# Reading the interface of a minibinder against a putative transglycosylase

The target is a putative transglycosylase from a viral metagenome, possibly one domain of the full protein.

Target sequence: MLLTKRQKIIQAKIKKVAKLFDIDPQWAVAIAMTESSLGEKQLSPTGCRGVFQMSSIAMKDLLQEMEKQDDDLIDIACGVGFLRLLLRRWKTVDEATLRFCNPKDRDFYLKRVQNYMESLNKGE

The starting binder, 70 residues long: MLISEYLSEEEGDKIDDELIDAVFDLKDKGASAKEIKKEMKKIVEKYVDNPKVAKFVYKFTVNMFSRAIR

The two are predicted to dock like this:
């Protein structure tokens, strides 16, 4: 998988946070690739921004409470934290993936995440 | 402010487990995002006495669930 310099930076941050939360780093990166191509999609149709497409208003409120935190780090922490909750509740990566968001085509979304995970596991 | 200074890992897990069950139950019943957020706030306030900590935990929780509840 060919990643830009910025995508590699975001990937590294995701892997670090995933290890902290005891979440498979490949899964967390695959979710982020599916949601935002690791930050390459700066604007979404819903007006959400960032790696996991979180609300810009909610992000601003969070930053006010946490002082000057890294915006990418906050988005990553929220996304990986949610993956941890989903995995604990639903027990498998596939079932957790299906509940991360509300895609129009759940089977397609799941397959995209699985394909990214396979690519990441093959190394390149 | 570090939430870990006010909540143990066990307390955080208990809050999170109640939140995820309530959110997905309400979602399955067709509740609106507004209704779900109201229940999330109620659950957080049940476990967190300090109003400043509760407000922060609630906002972080809304962010975590944002993709699933809209």
């Amino acid at each position: 998988m060919l990643l830009t310099k910025r995508q590699k930076i975001i990937q590294a941050k995701i892997k670090k946070v995933a290890k902290l939360f005891d979440i498979d780093p490949q899964w967390a990166v695959a979710i982020a690739m599916t949601e935002s191509s690791l930050g390459e999609k700066q604007l979404s149709p819903t007006g959400c921004r960032g790696v996991f497409q979180m609300s810009s208003i909610a992000m601003k409120d969070l930053l006010q409470e946490m002082e000057k935190q890294d915006d990418d780090l906050i988005d990553i922490a929220c996304g990986v934290g949610f993956l941890r909750l989903l995995l604990r509740r639903w027990k498998t990566v596939d079932e957790a993936t299906l509940r991360f968001c509300n895609p129009k085509d759940r089977d397609f979304y799941l397959k995209r995440v699985q394909n990214y995970m396979e690519s990441l596991n093959k190394g390149e | 402010m570090l939430i870990s200074e006010y909540l143990s890992e066990e307390e955080g897990d208990k809050i999170d487990d109640e939140l995820i069950d309530a959110v997905f139950d309400l979602k399955d019943k067709g509740a609106s995002a507004k209704e779900i957020k109201k229940e999330m706030k109620k659950i957080v306030e049940k476990y967190v006495d300090n109003p400043k900590v509760a407000k922060f935990v609630y906002k972080f929780t809304v962010n975590m669930f944002s993709r699933a509840i809209r």

The target's site is mostly helical. Its hydrophobic surface includes M54, L62, C78, F82, L85, L86 and W90, bordered by basic R84, R88 and R89 and acidic E35, D61 and E65. The binder meets it with helices 1 and 3.

Every structure and binding outcome here comes from computation rather than measurement. Each round mutates the best design so far, called the reference, and mutations always name binder residues.

## Round 1

What's the verdict on D16L/M64L/R70V?

Result: Unfavourable, with weaker predicted binding. Binder L16 still touches target L85, and binder L64 keeps methionine's partners while adding target G81. However, binder positions 27 and 70 lose hydrogen bonds to target N102, and binder D13 loses its salt bridge to target R84. These polar losses may matter, but no mutation can be singled out.

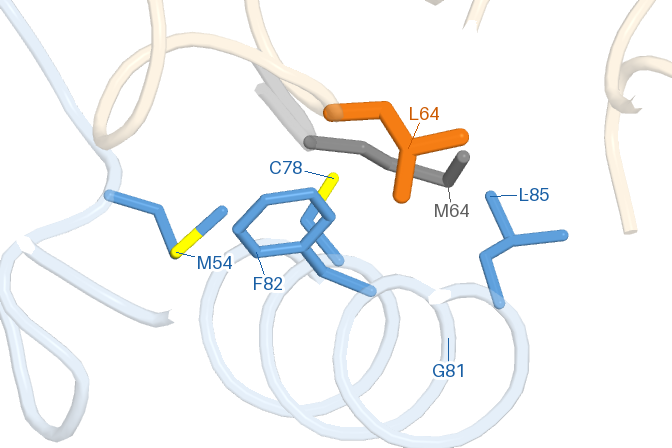
M64L beside target C78, G81, F82 and L85, with the old side chain gray, the new one orange and target residues blue. Dashes in these pictures mark polar contacts in a single prediction; only those that persist from model to model count as bonds in the text.

## Round 2

Does F24Y favour binding or disfavour it?

Result: Neither, the prediction suggests, so the reference stays. On helix 1, binder F24 lies against target F82, L86, W90 and R99. Tyrosine gives up F82 but hydrogen-bonds to the R99 backbone, plausibly an even trade.

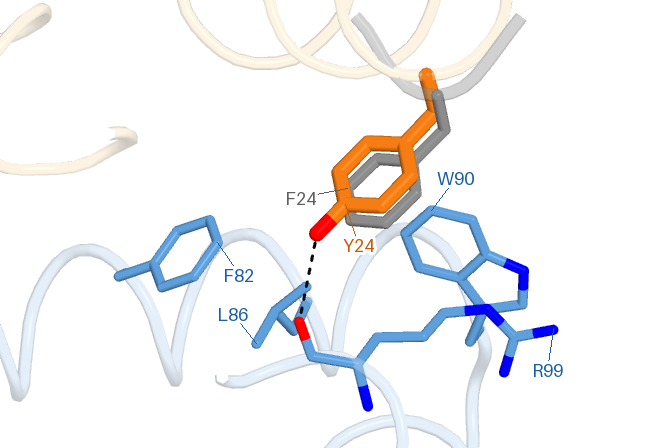
F24Y among target F82, L86, W90 and R99.

## Round 3

True or false: with K59G, the binder no longer binds as well as the reference.

Result: False; predicted binding is about equal, and the mutation is not kept. Removing this helix 3 side chain ends its contact with target D61. The pose shifts, separating binder F60 from target L62 and binder N63 from target A58. The contacts do not explain why this costs so little.

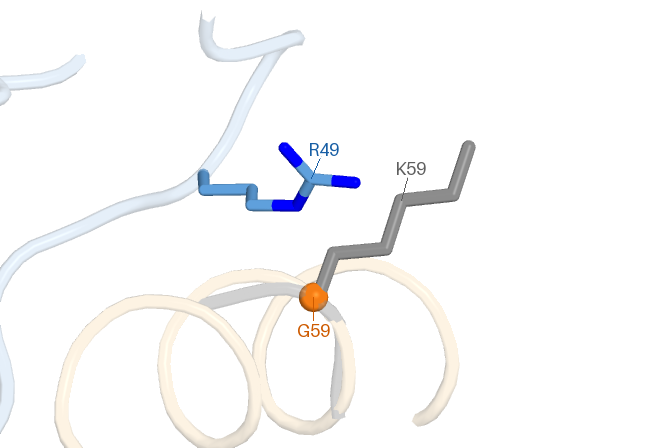
K59G near target R49, with the old binder laid onto the new pose.

## Round 4

Does the M64W variant retain, exceed or fall short of the reference's binding?

Result: It is predicted to fall short. Binder M64, on helix 3, nestles against target C78, F82 and L85. With tryptophan, the binder cannot be placed reliably, perhaps because the rigid rings overfill a space that suits a flexible chain.

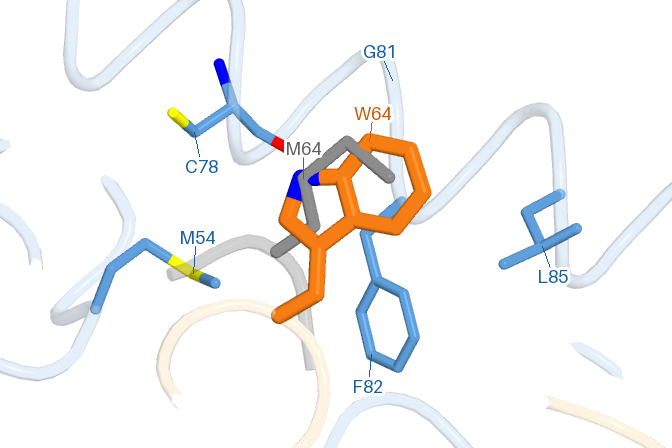
M64W beside target C78, G81, F82 and L85.

## Round 5

Imagine a binder that differs from the reference only by I20V. How would its affinity compare?

Result: Predicted affinity is comparable, and the reference stands. Binder I20, on helix 1, touches target L85, L86 and R89. The smaller valine exchanges L86 for target W90, apparently preserving enough packing.

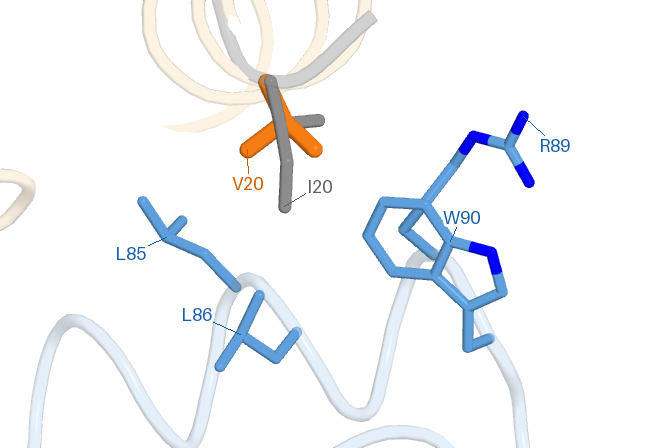
I20V with target L85, L86, R89 and W90.

## Round 6

What's the verdict on I20W?

Result: Unfavourable: modelled binding weakens. Isoleucine's fit against target L85, L86 and R89 gives way to an uncertain binding arrangement. Since valine is tolerated, limited room is a reasonable inference.

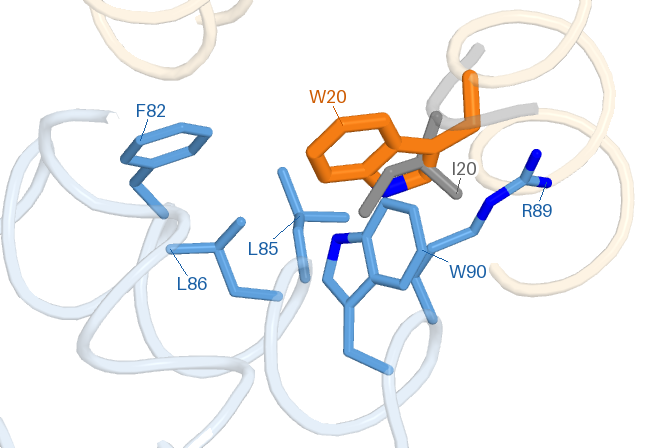
I20W among target F82, L85, L86, R89 and W90.

## Round 7

Does F24Y/N63M favour binding or disfavour it?

Result: Neither, by prediction, so the pair is dropped. On helix 3, binder N63 touches target M54 and A58 and hydrogen-bonds to the A58 backbone. Methionine instead reaches target M59, I74, D75 and C78, while binder Y24 again bonds to the target's R99 backbone. Hydrogen bonds to target N102 disappear, possibly offsetting the new packing.

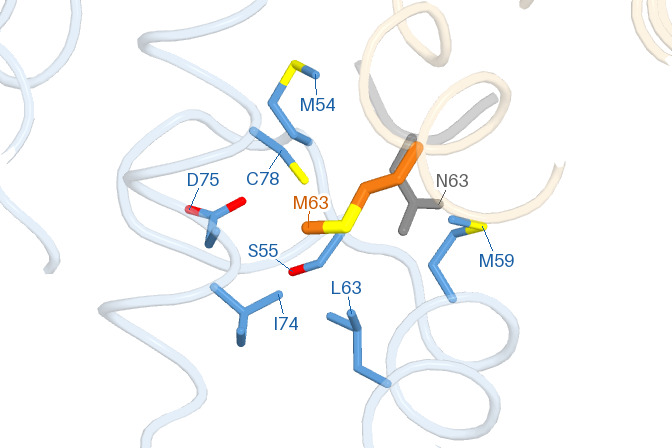
N63M near target M54, M59, I74, D75 and C78.

## Round 8

True or false: I20L/F60I/S66Y binds less well than the reference.

Result: True, and the predicted drop is large. In the reference, binder I20 meets target L85, L86 and R89, binder F60 meets target L62 and C78, and binder S66 grazes target M54. The variant has no dependable pose, so the damage could come from either reshaped hydrophobic side chain, the bulky tyrosine or their combination.

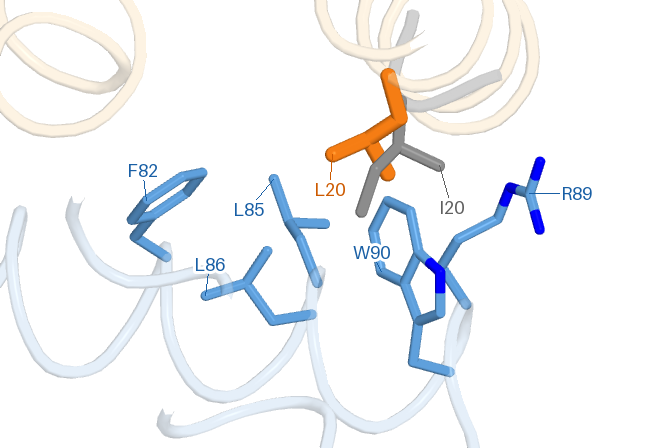
I20L beside target F82, L85, L86, R89 and W90.

## Round 9

Does D16A/D21Y/F24M retain, exceed or fall short of the reference's binding?

Result: It falls short in the prediction, and its placement is unclear. These helix 1 mutations shorten a side chain touching target L85, remove the charge paired with target R89 and take away the ring against target F82 and W90. Any of them could contribute.

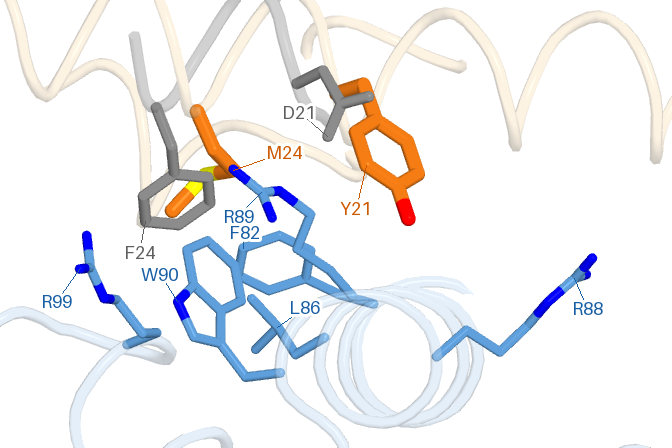
F24M and D21Y with target F82, L86, R89, W90 and R99.

## Round 10

Suppose A68R is the only difference from the reference. How would affinity compare?

Result: Computed affinity is roughly unchanged, so alanine stays. At the end of helix 3, arginine keeps the contact with target F82 and hydrogen-bonds to the backbone of target C101, replacing a bond to N102. Elsewhere, binder R70 gains a bond to target Q53 while other contacts lapse, so the changes seem to cancel.

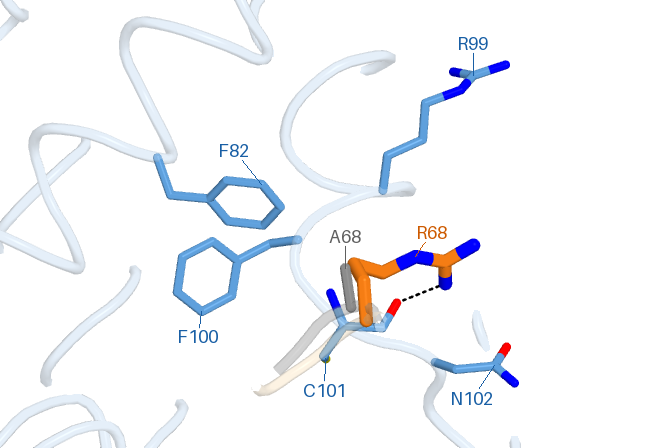
A68R near target F82, C101 and N102.

## Round 11

What's the verdict on D13N/N63M/A68V?

Result: Neutral. Predicted binding is about the same, and the reference holds. Binder M63 spreads across target M54, A58, M59, L62, I74 and C78, and binder V68 still touches target F82. Binder position 13 loses its salt bridges to target R84 and R88, and hydrogen bonds to target N102 vanish. Added packing may again balance polar losses.

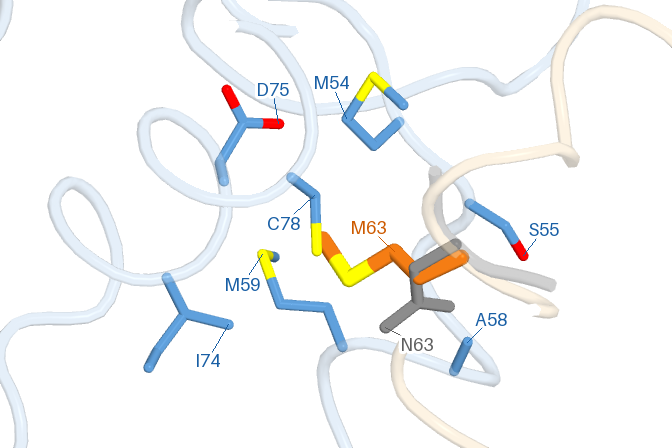
N63M among target M54, A58, M59, I74 and C78.

## Round 12

Does D17T/I20F favour binding or disfavour it?

Result: It strongly disfavours predicted binding, leaving no trustworthy pose. Threonine removes the charge that pairs binder D17 with target R88, and phenylalanine adds bulk beside target L85, L86 and R89. Crowding would agree with I20W, but the two effects cannot be separated here.

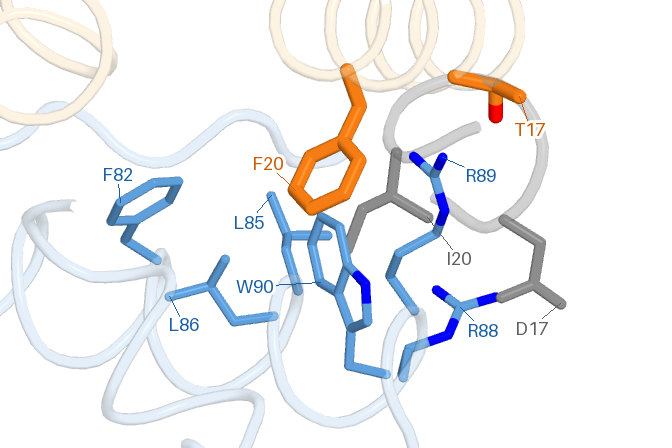
I20F and D17T beside target L85, L86, R88 and R89.

## Round 13

True or false: with A68L, the binder holds the target less well than the reference does.

Result: True, it is expected to bind less well. Binder A68 touches target F82 and bonds through its backbone to target N102, whereas the leucine variant's contacts are unresolved. Size alone is no explanation, since arginine is tolerated, as is valine in combination.

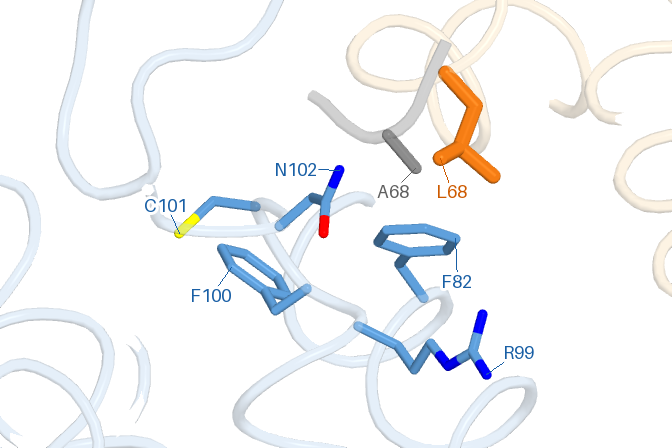
A68L near target F82, F100, C101 and N102.

## Round 14

Does N63V/R67K retain, exceed or fall short of the reference's binding?

Result: It exceeds it in the prediction and becomes the reference. Binder V63 gives up asparagine's hydrogen bond but keeps target M54 and A58 and adds M59, L62 and C78, a nonpolar patch suited to valine. Binder K67 preserves the salt bridge to target E35, hydrogen-bonds to the target's Q53 backbone and touches M54. Nearby, binder S66 gains a bond to the backbone of target S55. Helix 3 appears to sit more snugly, though neither mutation can take sole credit.

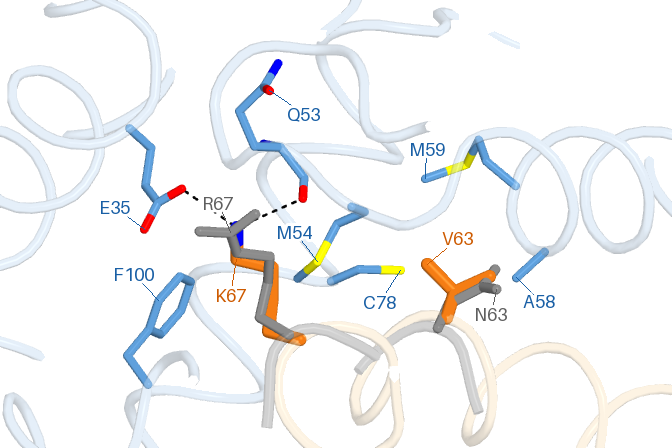
R67K and N63V with target E35, Q53, M54, A58, M59 and C78.

## Round 15

Imagine changing this reference only by A33D. How would its affinity compare?

Result: Predicted affinity is higher, and A33D is carried forward. This position lies on helix 2, where neither alanine nor aspartate makes lasting contact with the target, so the contacts do not explain the gain.

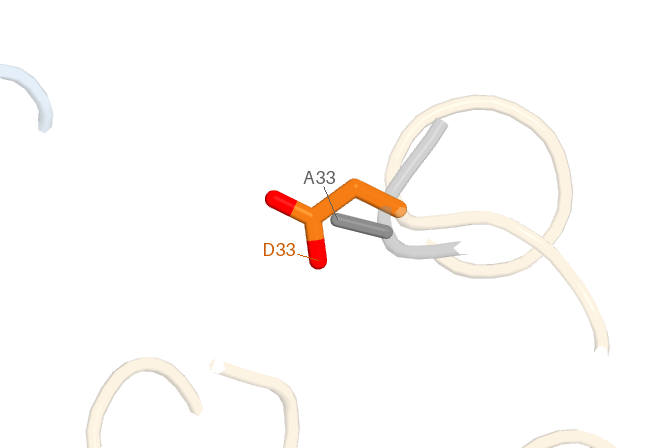
A33D, with no target residue close enough to draw.

## Round 16

What's the verdict on F60Y?

Result: Favourable: computed binding improves, and F60Y joins the reference. The helix 3 ring stays against target L62 and C78 but leaves A77. Binder E9 regains a salt bridge to target R84, while binder M64 loses target C78 and binder R70 loses a hydrogen bond to target T46. The new hydroxyl has no evident partner, leaving the cause uncertain.

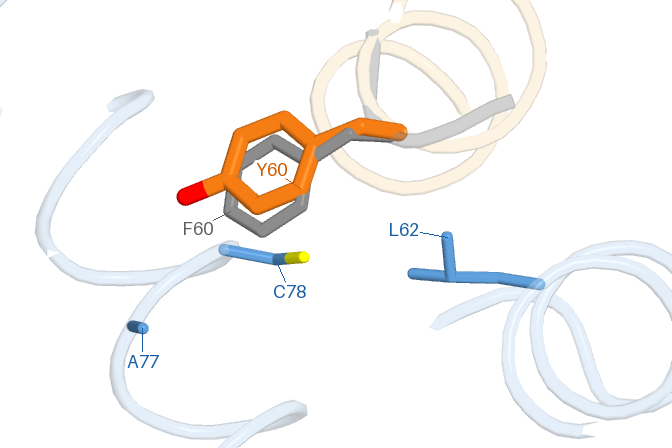
F60Y beside target L62, A77 and C78.

## Round 17

Does E9K/D16G/I20T favour binding or disfavour it?

Result: It favours predicted binding, and all three helix 1 mutations are kept. Reversing the charge at binder position 9 switches its salt bridge from target R84 to target D22, although the like-charged R84 remains close. Binder G16 only brushes target L85, and binder T20 keeps target R89 and W90 while releasing L85 and L86. Binder M64 recovers target C78, and hydrogen bonds to target N102 are lost. Smaller side chains may help the helix settle, but the individual contributions are unknown.

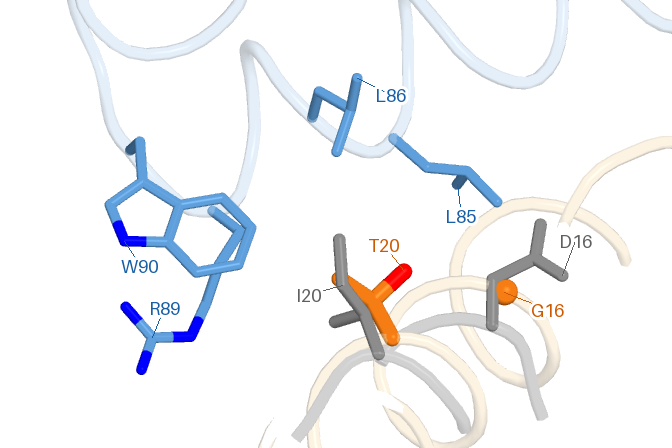
I20T and D16G with target L85, L86, R89 and W90.

## Round 18

True or false: with D13N/F65L/R70M, the binder no longer matches the reference's binding.

Result: True; modelled binding is far weaker, with no reliable placement. In the reference, binder D13 pairs with target R84 and R88, binder F65 rests on target F82 and L85, and binder R70 has no stable partner. D13N is tolerated in round 11, which casts suspicion on F65L, but the surrounding sequence differs there.

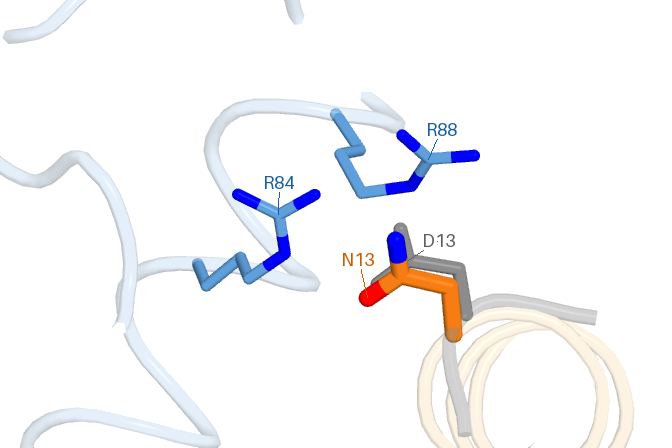
D13N near target R84 and R88, with the variant laid onto the reference's pose.

## Round 19

Does the D17R variant retain, exceed or fall short of the reference's binding?

Result: It is predicted to fall far short. Binder D17 forms a salt bridge with target R88, and arginine would put a positive charge against that basic edge. Repulsion is a likely cause, though the variant's pose is too uncertain to show it.

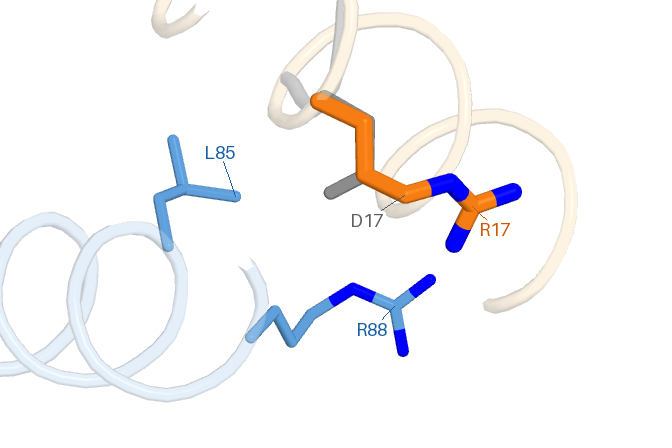
D17R near target L85 and R88, with the variant laid onto the reference's pose.

## What this target wants from a binder

The best design comes from round 17 and carries E9K/D16G/I20T/A33D/F60Y/N63V/R67K. It is predicted to bind far better than the start, with a confidently modelled interface.

Final sequence: MLISEYLSKEEGDKIGDELTDAVFDLKDKGASDKEIKKEMKKIVEKYVDNPKVAKFVYKYTVVMFSKAIR

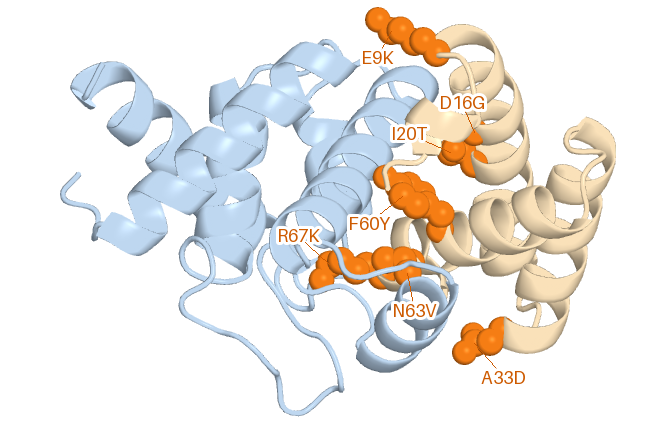
The final complex, with the target pale blue, the binder pale orange and side chains that differ from the start as orange spheres.

On binder helix 3, the predictions favour a largely hydrophobic face: tyrosine at 60, valine at 63, methionine at 64 and phenylalanine at 65, covering the target around L62, C78, F82 and L85. Lysine at 67, favoured together with valine at 63, ties this face to target E35 and Q53.

On binder helix 1, they favour keeping acids at 13, 17 and 21 opposite target R84, R88 and R89, with the clearest evidence at 17. Position 24 suits phenylalanine or tyrosine, and position 20 a compact, beta-branched residue. Threonine there is favoured as a set with lysine at 9 and glycine at 16. Away from the interface, aspartate at 33 helps for reasons that remain unclear.

The predictions argue against tryptophan at binder positions 20 or 64, leucine at 68 and especially arginine at 17. Overall, they favour closely fitting hydrophobic side chains at the centre, flanked by charges that complement the target's rim.